Designing a minibinder against a Thermofilum Gins51 C-terminal domain-containing protein

An asparagine stands out in this site, a polar side chain lying next to a long helical strip of leucines. It belongs to a Gins51 C-terminal domain-containing protein from Thermofilum, and the sequence used may be just one domain of that protein. The structures and binding effects described here were all predicted, and none was measured.

Target sequence: MSSSQVQSALFRELLSGELEPLERDFYRRVYQAVKEAERSGDKATAELLRNSVKLLFLLRLQKVLRKMAEGKETLPNVTDEEKTVIDFIKGVLSSLGEAPVAVKEQTRLQDLEEKSPETRKEESILVAFLKPYPRIVDRETALGPFKAGDLARIPRRIAEELSRENYVEIIG

Starting design, 84 residues: MNKKEIRKLLQALFAEMLILMFENFKLMLEKKGIYESDKELYKIVYKFFNEYLDDDDDDLDISERVEIMNKVYRKIYKRLFKEN

Computed backbone of the complex, before any changes:
């Protein structure tokens, strides 16, 4: 397994709205390639392979999750490793009880958006920091400190203010 | 399956995918020996994002944001790695 083979798989996945076929042993072969790069002292290749396969996996996972939100139960081309993760997610979501943290956070955000236009201004958006910025305390959460080059999700209100002062660039 | 919880998970995945996208380009440029700085890479990434984002499109849903990210990734990848 070469880094070019992983990049080709990633590129094919980016071109399609559906899951692209992966070889049955794709993830195992990437893992072996990462270990080989580490043994040879090629840390740059190992890191690139890890990053690329994580991104590929998340792209594929988001496709499955989108179809589940549409009420579809199956997709073709799901690998055994992916199915295991998906089944785990389904099991956790089915077993969630009275106040799981994820459900509580989701409900609060959506309820505020539905009840008040100003609540929509509290939605977090992704930004990239152009300059260092000190720690921001917003309600119960602390944000930062940040370095130039950091990517972060911050409240949209703060993102817009920092963008006006050229501290961040809003991604979306 | 709870659609609200799936949407929350998709939002978290989107943020992580953007971070991985940036690091992916950085690592590829470093491996080629042509990486200059995070600032220059951010300029390139944002130039391409600005082609698809309106200033007032704060209400894009998660699937639309992922589609924009996918387009941006493909364009930057082709620009950086098609010179072979």
């Amino acid at each position: 397994m070469s880094s070019s083979q992983v990049q080709s798989a990633l590129f094919r996945e980016l071109l399609s709205g559906e899951l692209e076929p992966l070889e049955r042993d794709f993830y195992r072969r990437v893992y072996q390639a990462v270990k080989e790069a580490e043994r040879s002292g090629d840390k740059a290749t190992a890191e690139l392979l890890r990053n690329s396969v994580k991104l590929l996996f998340l792209l594929r996972l988001q496709k499955v999750l989108r179809k589940m939100a549409e009420g579809k139960e199956t997709l073709p081309n799901v690998t055994d490793e992916e199915k295991t993760v998906i089944d785990f997610i389904k099991g956790v979501l089915s077993s969630l009880g009275e106040a799981p943290v994820a459900v509580k956070e989701q409900t609060r955000l959506q309820d505020l958006e539905e009840k008040s236009p100003e609540t929509r201004k509290e939605e977090s958006i992704l930004v990239a920091f152009l300059k260092p910025y000190p720690r921001i305390v917003d309600r119960e959460t602390a944000l930062g400190p940040f370095k130039a080059g950091d990517l972060a999700r911050i409240p949209r209100r703060i993102a817009e203010e920092l963008s006006r002062e050229n501290y961040v660039e809003i991604i979306g | 399956m709870n659609k609200k919880e799936i949407r929350k998970l998709l939002q978290a995945l989107f943020a992580e995918m953007l971070i991985l996208m940036f690091e992916n380009f950085k690592l590829m440029l470093e491996k080629k020996g042509i990486y200059e700085s995070d600032k220059e890479l951010y300029k390139i990434v944002y130039k391409f994002f600005n082609e698809y984002l309106d200033d007032d499109d704060d209400d894009l849903d998660i699937s639309e944001r992922v589609e924009i990210m996918n387009k941006v990734y493909r364009k930057i990848y082709k620009r950086l790695f098609k010179e072979n």

The binder had three helices. Its first ran along the target's leucine strip, from L65 past L61, L58 and L55 to the asparagine, N51. Its third met target F11, L14, L15, Q62 and R66. Each round applied edits to the best design so far, called the reference.

Round 1 was M28->S + Y73->F. Binder M28, in the first helix, had rested on target L48, and Y73, in the third, on target L14. The pair was predicted to be damaging. In a shifted pose, F73 added target L55 and L59, but S28 only grazed L48. Shortening the methionine may have cost more than the phenylalanine recovered.

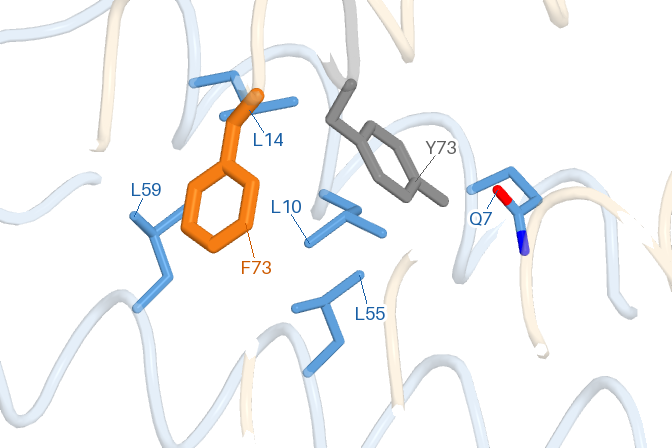
Y73->F among target Q7, L10, L14, L55 and L59, with the old side chain gray, the new one orange and target residues blue. Here and below, any dashes link polar atoms that lie close in one sampled model; a bond that most other predictions lack is treated as absent in the text.

Round 2 made K3->R + L10->H early in the first helix, where K3 had touched target A69 and L10 had lain against target Q62, L65 and R66. The prediction was severely damaging, and no reliable complex emerged. Arginine resembles lysine, so the likelier cause was a polar ring replacing a well-packed leucine.

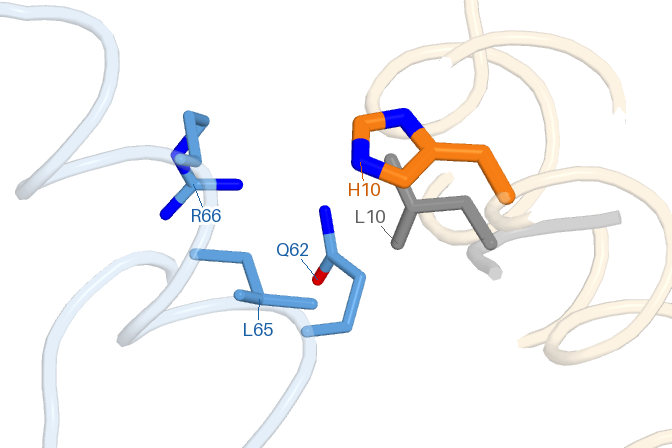
L10->H beside target Q62, L65 and R66.

In round 3 came L20->F + Y42->H. Binder L20 had packed against target K54, L55 and L58, with a backbone hydrogen bond to N51, and Y42, in the second helix, had touched target L151. These edits were predicted to be damaging. F20 kept the packing partners but not the hydrogen bond, and H42 lost its contact. The binder shifted, perhaps to accommodate the larger ring.

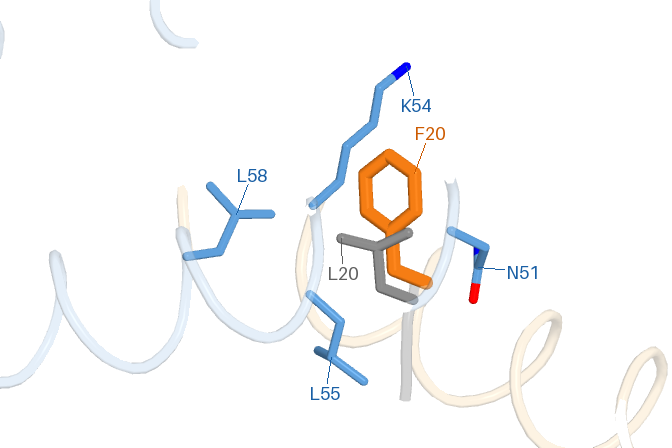
L20->F with target N51, K54, L55 and L58.

Round 4 tried L20->Q + N50->Y, changing the same leucine and a second-helix residue that had brushed target E169. This was predicted to be heavily damaging, with no dependable pose. A polar amide probably suited the target's leucines poorly, though the tyrosine may have contributed.

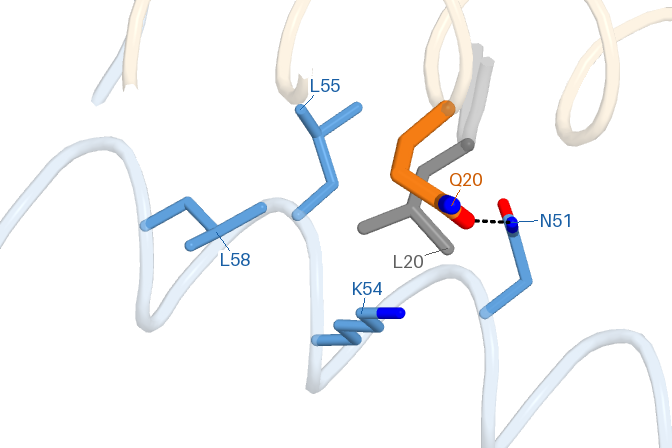
L20->Q with target N51, K54, L55 and L58.

Round 5, L20->I + M28->F, altered the binder's contacts with target K54, L55 and L58 and with L48. Although both residues stayed hydrophobic, the result was predicted to be very damaging, and the binder could not be placed with confidence. Shape may have mattered, since isoleucine branches close to the backbone and phenylalanine is stiffer than methionine.

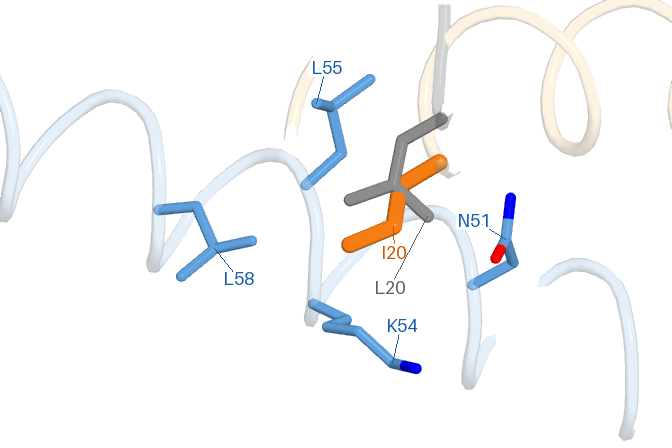
L20->I with target N51, K54, L55 and L58.

Round 6 combined E16->D + R65->P. Binder E16 had leaned on target L58, while R65, in the third helix, had no lasting contact. Severely damaging was the prediction, again without a trustworthy pose. Proline could have disrupted the helix, and aspartate offers less carbon chain for packing than glutamate.

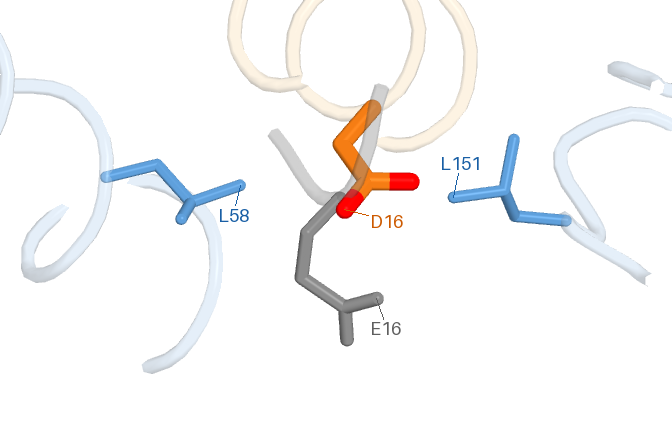
E16->D near target L58 and L151.

Round 7 was L20->D + D58->Y, pairing the leucine that covered target K54, L55 and L58 with a binder loop residue that had no regular partner. The edits were predicted to be strongly damaging, and no credible complex resulted. Burying a charge against leucines is usually costly. Every replacement of L20 had fared poorly, although always alongside another edit.

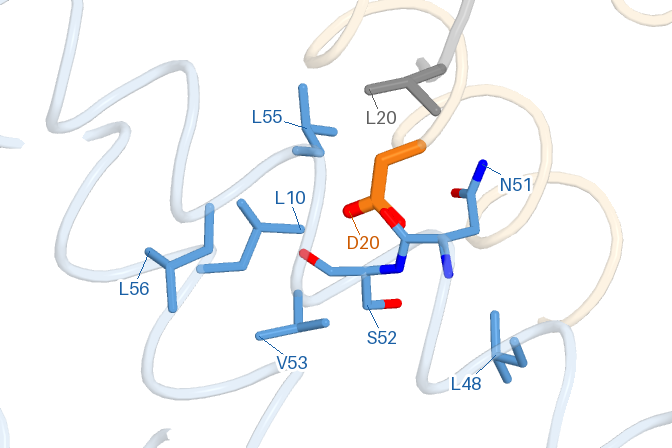
L20->D, with the variant laid onto the earlier design's pose, near target L10, L48, N51, S52, V53, L55 and L56.

Round 8 made E5->G + K8->A in the first helix. E5 had grazed target L93, L96 and P100, and K8 had grazed target E105 and L109. The pair was predicted to be advantageous and became the reference. G5 only brushed L93, A8 had no steady partner, and binder L13 reached target Q62 in a shifted pose. These contacts explained little, but removing long, charged side chains may have let the helix settle.

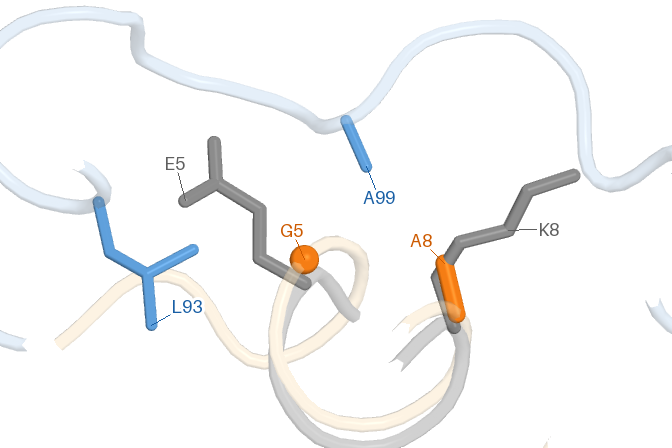
E5->G + K8->A near target L93 and A99, with the old binder laid onto the new pose.

Round 9 tested I19->K + Y46->D + F49->D. Binder I19 had touched target L151; in the second helix, F49 had touched target L109 and Y46 had no persistent contact. The set was predicted to be damaging. None of the new residues engaged the target steadily. Replacing largely nonpolar side chains with charges removed peripheral packing and may have weakened the binder's fold.

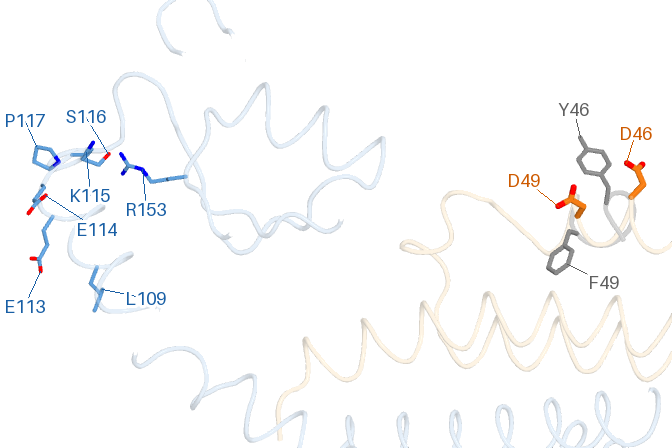
Y46->D + F49->D with target L109, E113, E114, K115, S116, P117 and R153.

Round 10 brought A8->D + N24->F + R65->H. Binder A8 had been free of steady contacts, N24 had hydrogen-bonded to target N51 and S52, and R65 had by then rested on target R108 and L109. Together they were predicted to be severely damaging, leaving the pose unresolved. Phenylalanine cannot make asparagine's side-chain hydrogen bonds, a plausible cause but not an isolated one.

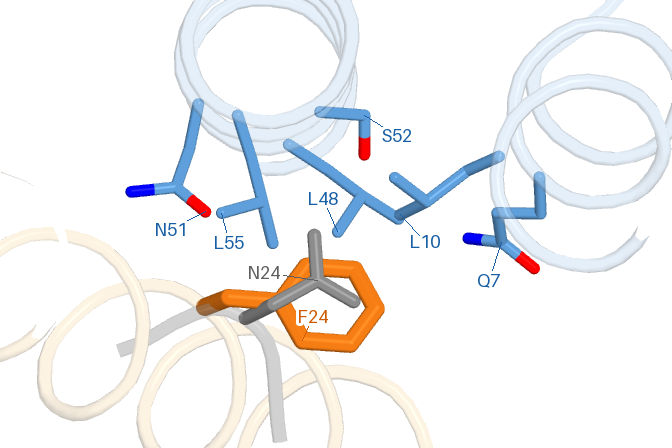
N24->F among target Q7, L10, L48, N51, S52 and L55.

Round 11 was E23->Q + S63->D. Binder E23 had skimmed target N51, and S63, in the third helix, had touched target R66. This combination was predicted to be advantageous and was carried forward. Q23 still only skimmed N51, whereas D63 formed a salt bridge with R66. The pose moved, bringing binder I34 onto target L151 and binder E36 and E40 into salt bridges with target R153. Better charge pairing was a likely reason for the gain.

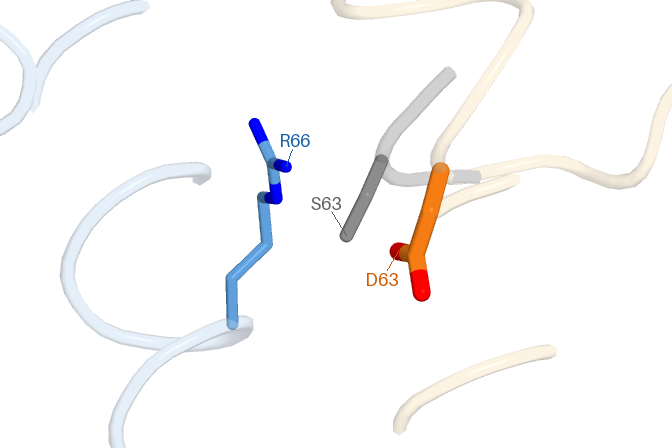
S63->D beside target R66, with the old binder laid onto the new pose.

Round 12 applied A8->L + R74->N + R79->L. In the reference, A8 had touched target V101, while in the third helix R74 had lain across target L14 and L15 and R79 had formed a salt bridge with target E169. The edits were predicted to be damaging. L8 and L79 found no steady partners, N74 made only glancing contacts, and the R153 salt bridges disappeared. Asparagine was probably too short to cover the leucines as arginine's long stem had.

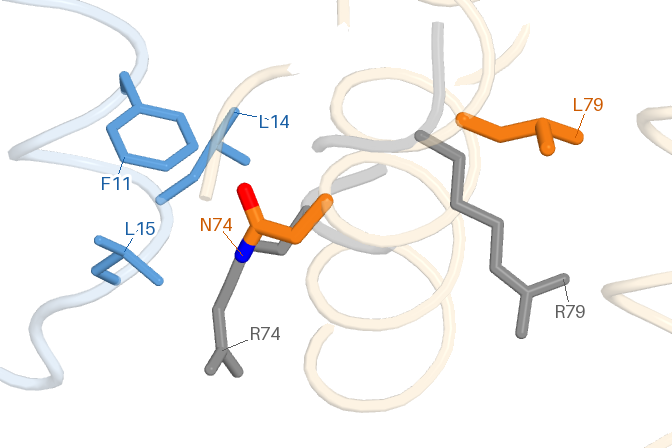
R74->N + R79->L with target F11, L14 and L15, the old binder laid onto the new pose.

Round 13 tried K39->W + F49->A + Y77->F. Binder K39 and F49, in the second helix, had touched target P117 and L109 respectively, and Y77, in the third, had packed on target Q7 and F11. The predicted effect was greatly damaging. W39 reached target A128 and L130 as the binder shifted, but A49 and F77 lost their hold. The new peripheral contact apparently could not offset the lost aromatic packing.

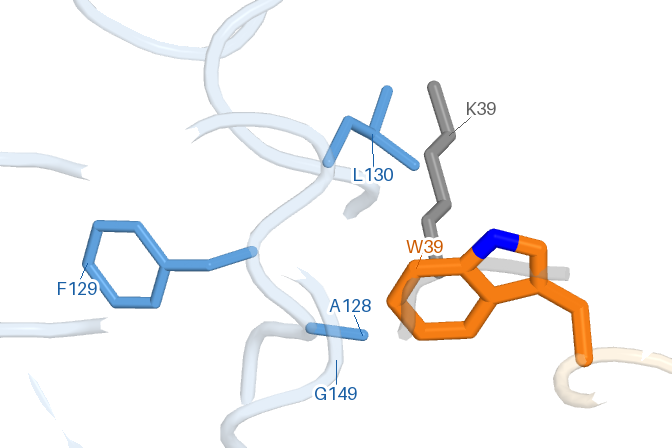
K39->W near target A128, F129, L130 and G149, with the old binder laid onto the new pose.

Round 14 was N24->Y + L27->M + N70->I. Binder N24 had hydrogen-bonded to target Q7, N51 and S52 and touched L55; L27 had covered target E47, L48 and N51; and N70 had met target L14. The set was predicted to be tolerated, ranking about level, and the reference stayed. M27 and I70 kept the same partners. Y24 retained the Q7 bond and held N51 through a backbone bond, losing S52 but adding packing on target Q7, L10 and L48. Extra packing may have balanced the lost polar contacts.

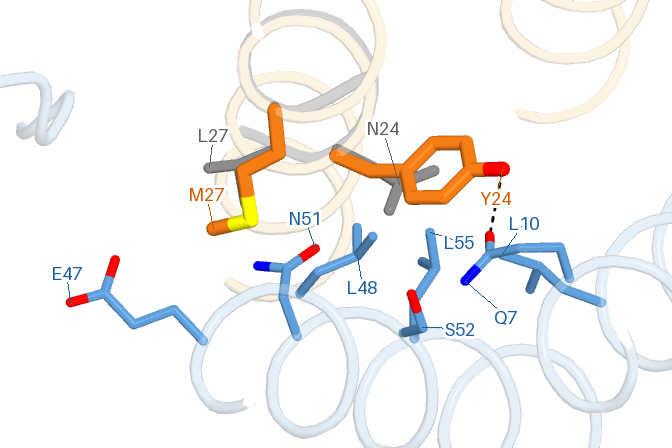
N24->Y + L27->M with target Q7, L10, E47, L48, N51, S52 and L55, the old binder laid onto the new pose.

Round 15 made N24->Y + K31->R. Binder N24 had the same polar partners as before, and K31, late in the first helix, had hydrogen-bonded to target T45 and touched L48. This pairing was predicted to be highly damaging. Y24 behaved as in round 14 and R31 kept the lysine's partners, so local contacts did not explain the difference. The shifted pose did lose contacts with target L151 and R153.

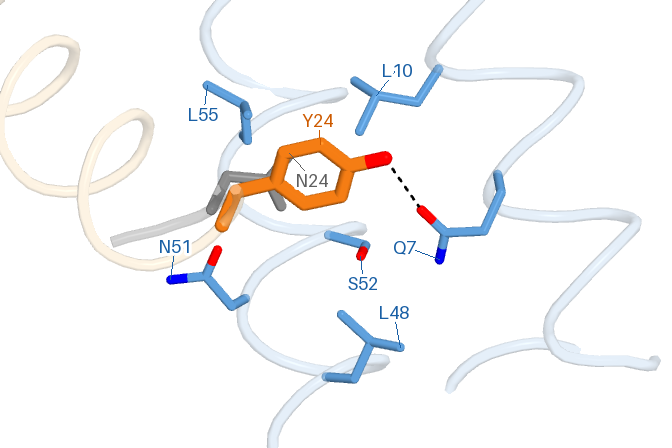
N24->Y among target Q7, L10, L48, N51, S52 and L55, with the old binder laid onto the new pose.

Round 16 tested L13->I + L27->M + Y73->M. Binder L13 had packed on target L61, L27 on target E47, L48 and N51, and Y73 on target L10, L14 and L55. The trio was predicted to be advantageous and became the reference. I13 reached target L58 as well as L61, M27 kept its partners, and M73 retained L14 and L55. In the adjusted pose, binder Q23 hydrogen-bonded to target N51, and K31 switched from target T45 to S3. Reshaped hydrophobic side chains may have improved the seating, but no single edit could be credited.

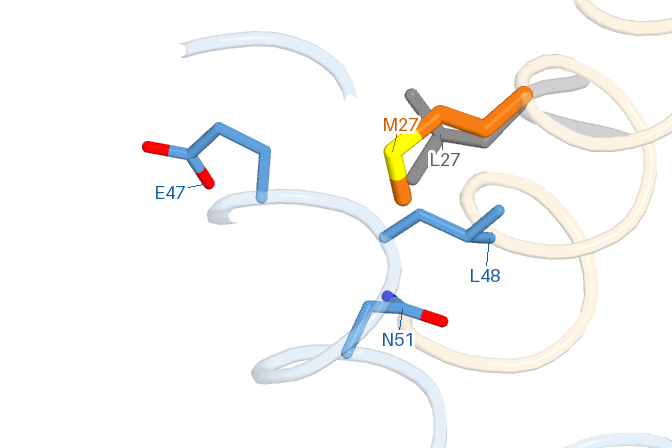
L27->M against target E47, L48 and N51, with the old binder laid onto the new pose.

Round 17 paired N24->Y + K47->E. Binder N24 had hydrogen-bonded to target N51 and S52 and touched L55, while K47, in the second helix, had no stable partner. The change was predicted to be damaging. E47 stayed unengaged, and Y24 bonded to target Q7 and packed more widely but gave up N51 and S52. Hydrogen bonds from binder K31 to target S3 and from binder N70 to target Q62 also vanished. As in the earlier tyrosine variants, more packing brought no net gain, perhaps because it displaced polar contacts.

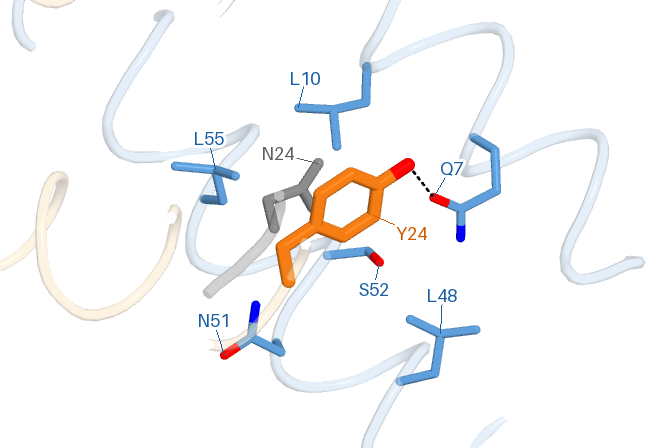
N24->Y among target Q7, L10, L48, N51, S52 and L55.

Round 18 was L9->I + M21->I + M69->A. Binder L9 had packed on target L65 and L93, while M21 and M69 had just grazed target L55 and Q62 respectively. These edits were predicted to be severely damaging. I9 kept its partners, I21 packed on L55, and A69 lost contact. The pose shifted, breaking hydrogen bonds to target S3 and the L93 backbone. The methionines may have supported the binder's own core, since their slight target contacts hardly explained so large a drop.

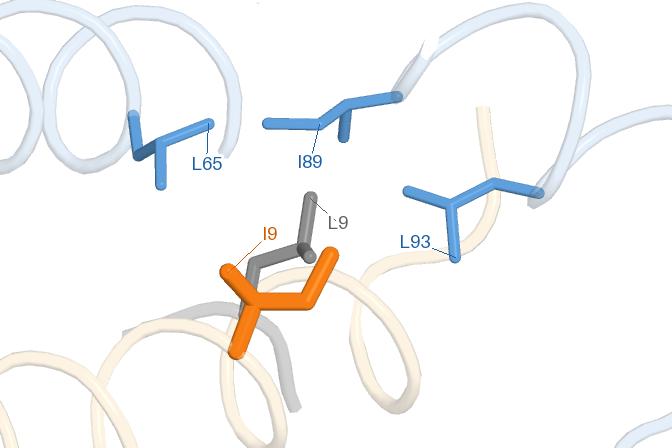
L9->I beside target L65, I89 and L93, with the old binder laid onto the new pose.

The best design was the reference from round 16, carrying E5->G + K8->A + L13->I + E23->Q + L27->M + S63->D + Y73->M. It ranked far above the starting design, and its interface was predicted with confidence.

Final design: MNKKGIRALLQAIFAEMLILMFQNFKMMLEKKGIYESDKELYKIVYKFFNEYLDDDDDDLDIDERVEIMNKVMRKIYKRLFKEN

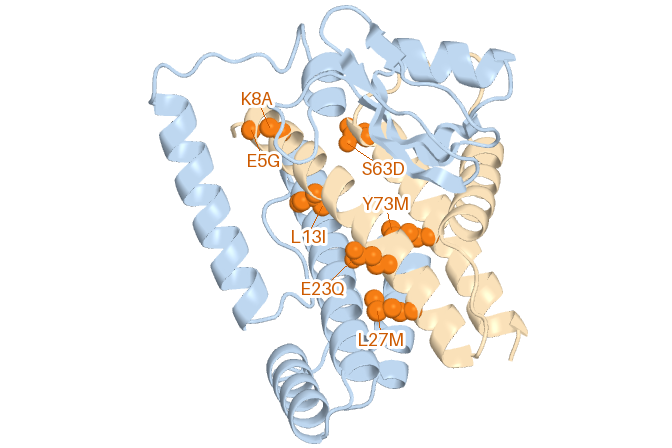
The whole final complex, with the target pale blue, the binder pale orange and side chains that differ from the start as orange spheres.

For this target, the predictions favored a continuous aliphatic face over the leucine strip from L55 to L65 and onward to L93, supplied by binder I6, L9, L10, I13, M17 and L20. Around target N51 and S52 they favored amides, binder Q23 and N24, with M27 and M28 covering target L48. Target R66 suited acidic partners, binder D63 and E67, and target Q62 suited the amide of binder N70. The patch at target F11, L14 and L15 took long or aromatic side chains, binder M73, R74, Y77, K78 and F81. Small residues were favored at binder positions 5 and 8.

Because edits always came in groups, the warnings apply to single positions only by inference. The predictions argued against replacing binder L20, putting a polar ring at 10 or an aromatic one at 24, shortening M28 or R74, placing proline in the third helix, and stripping hydrophobic residues such as F49 and M69 that may also hold the binder together.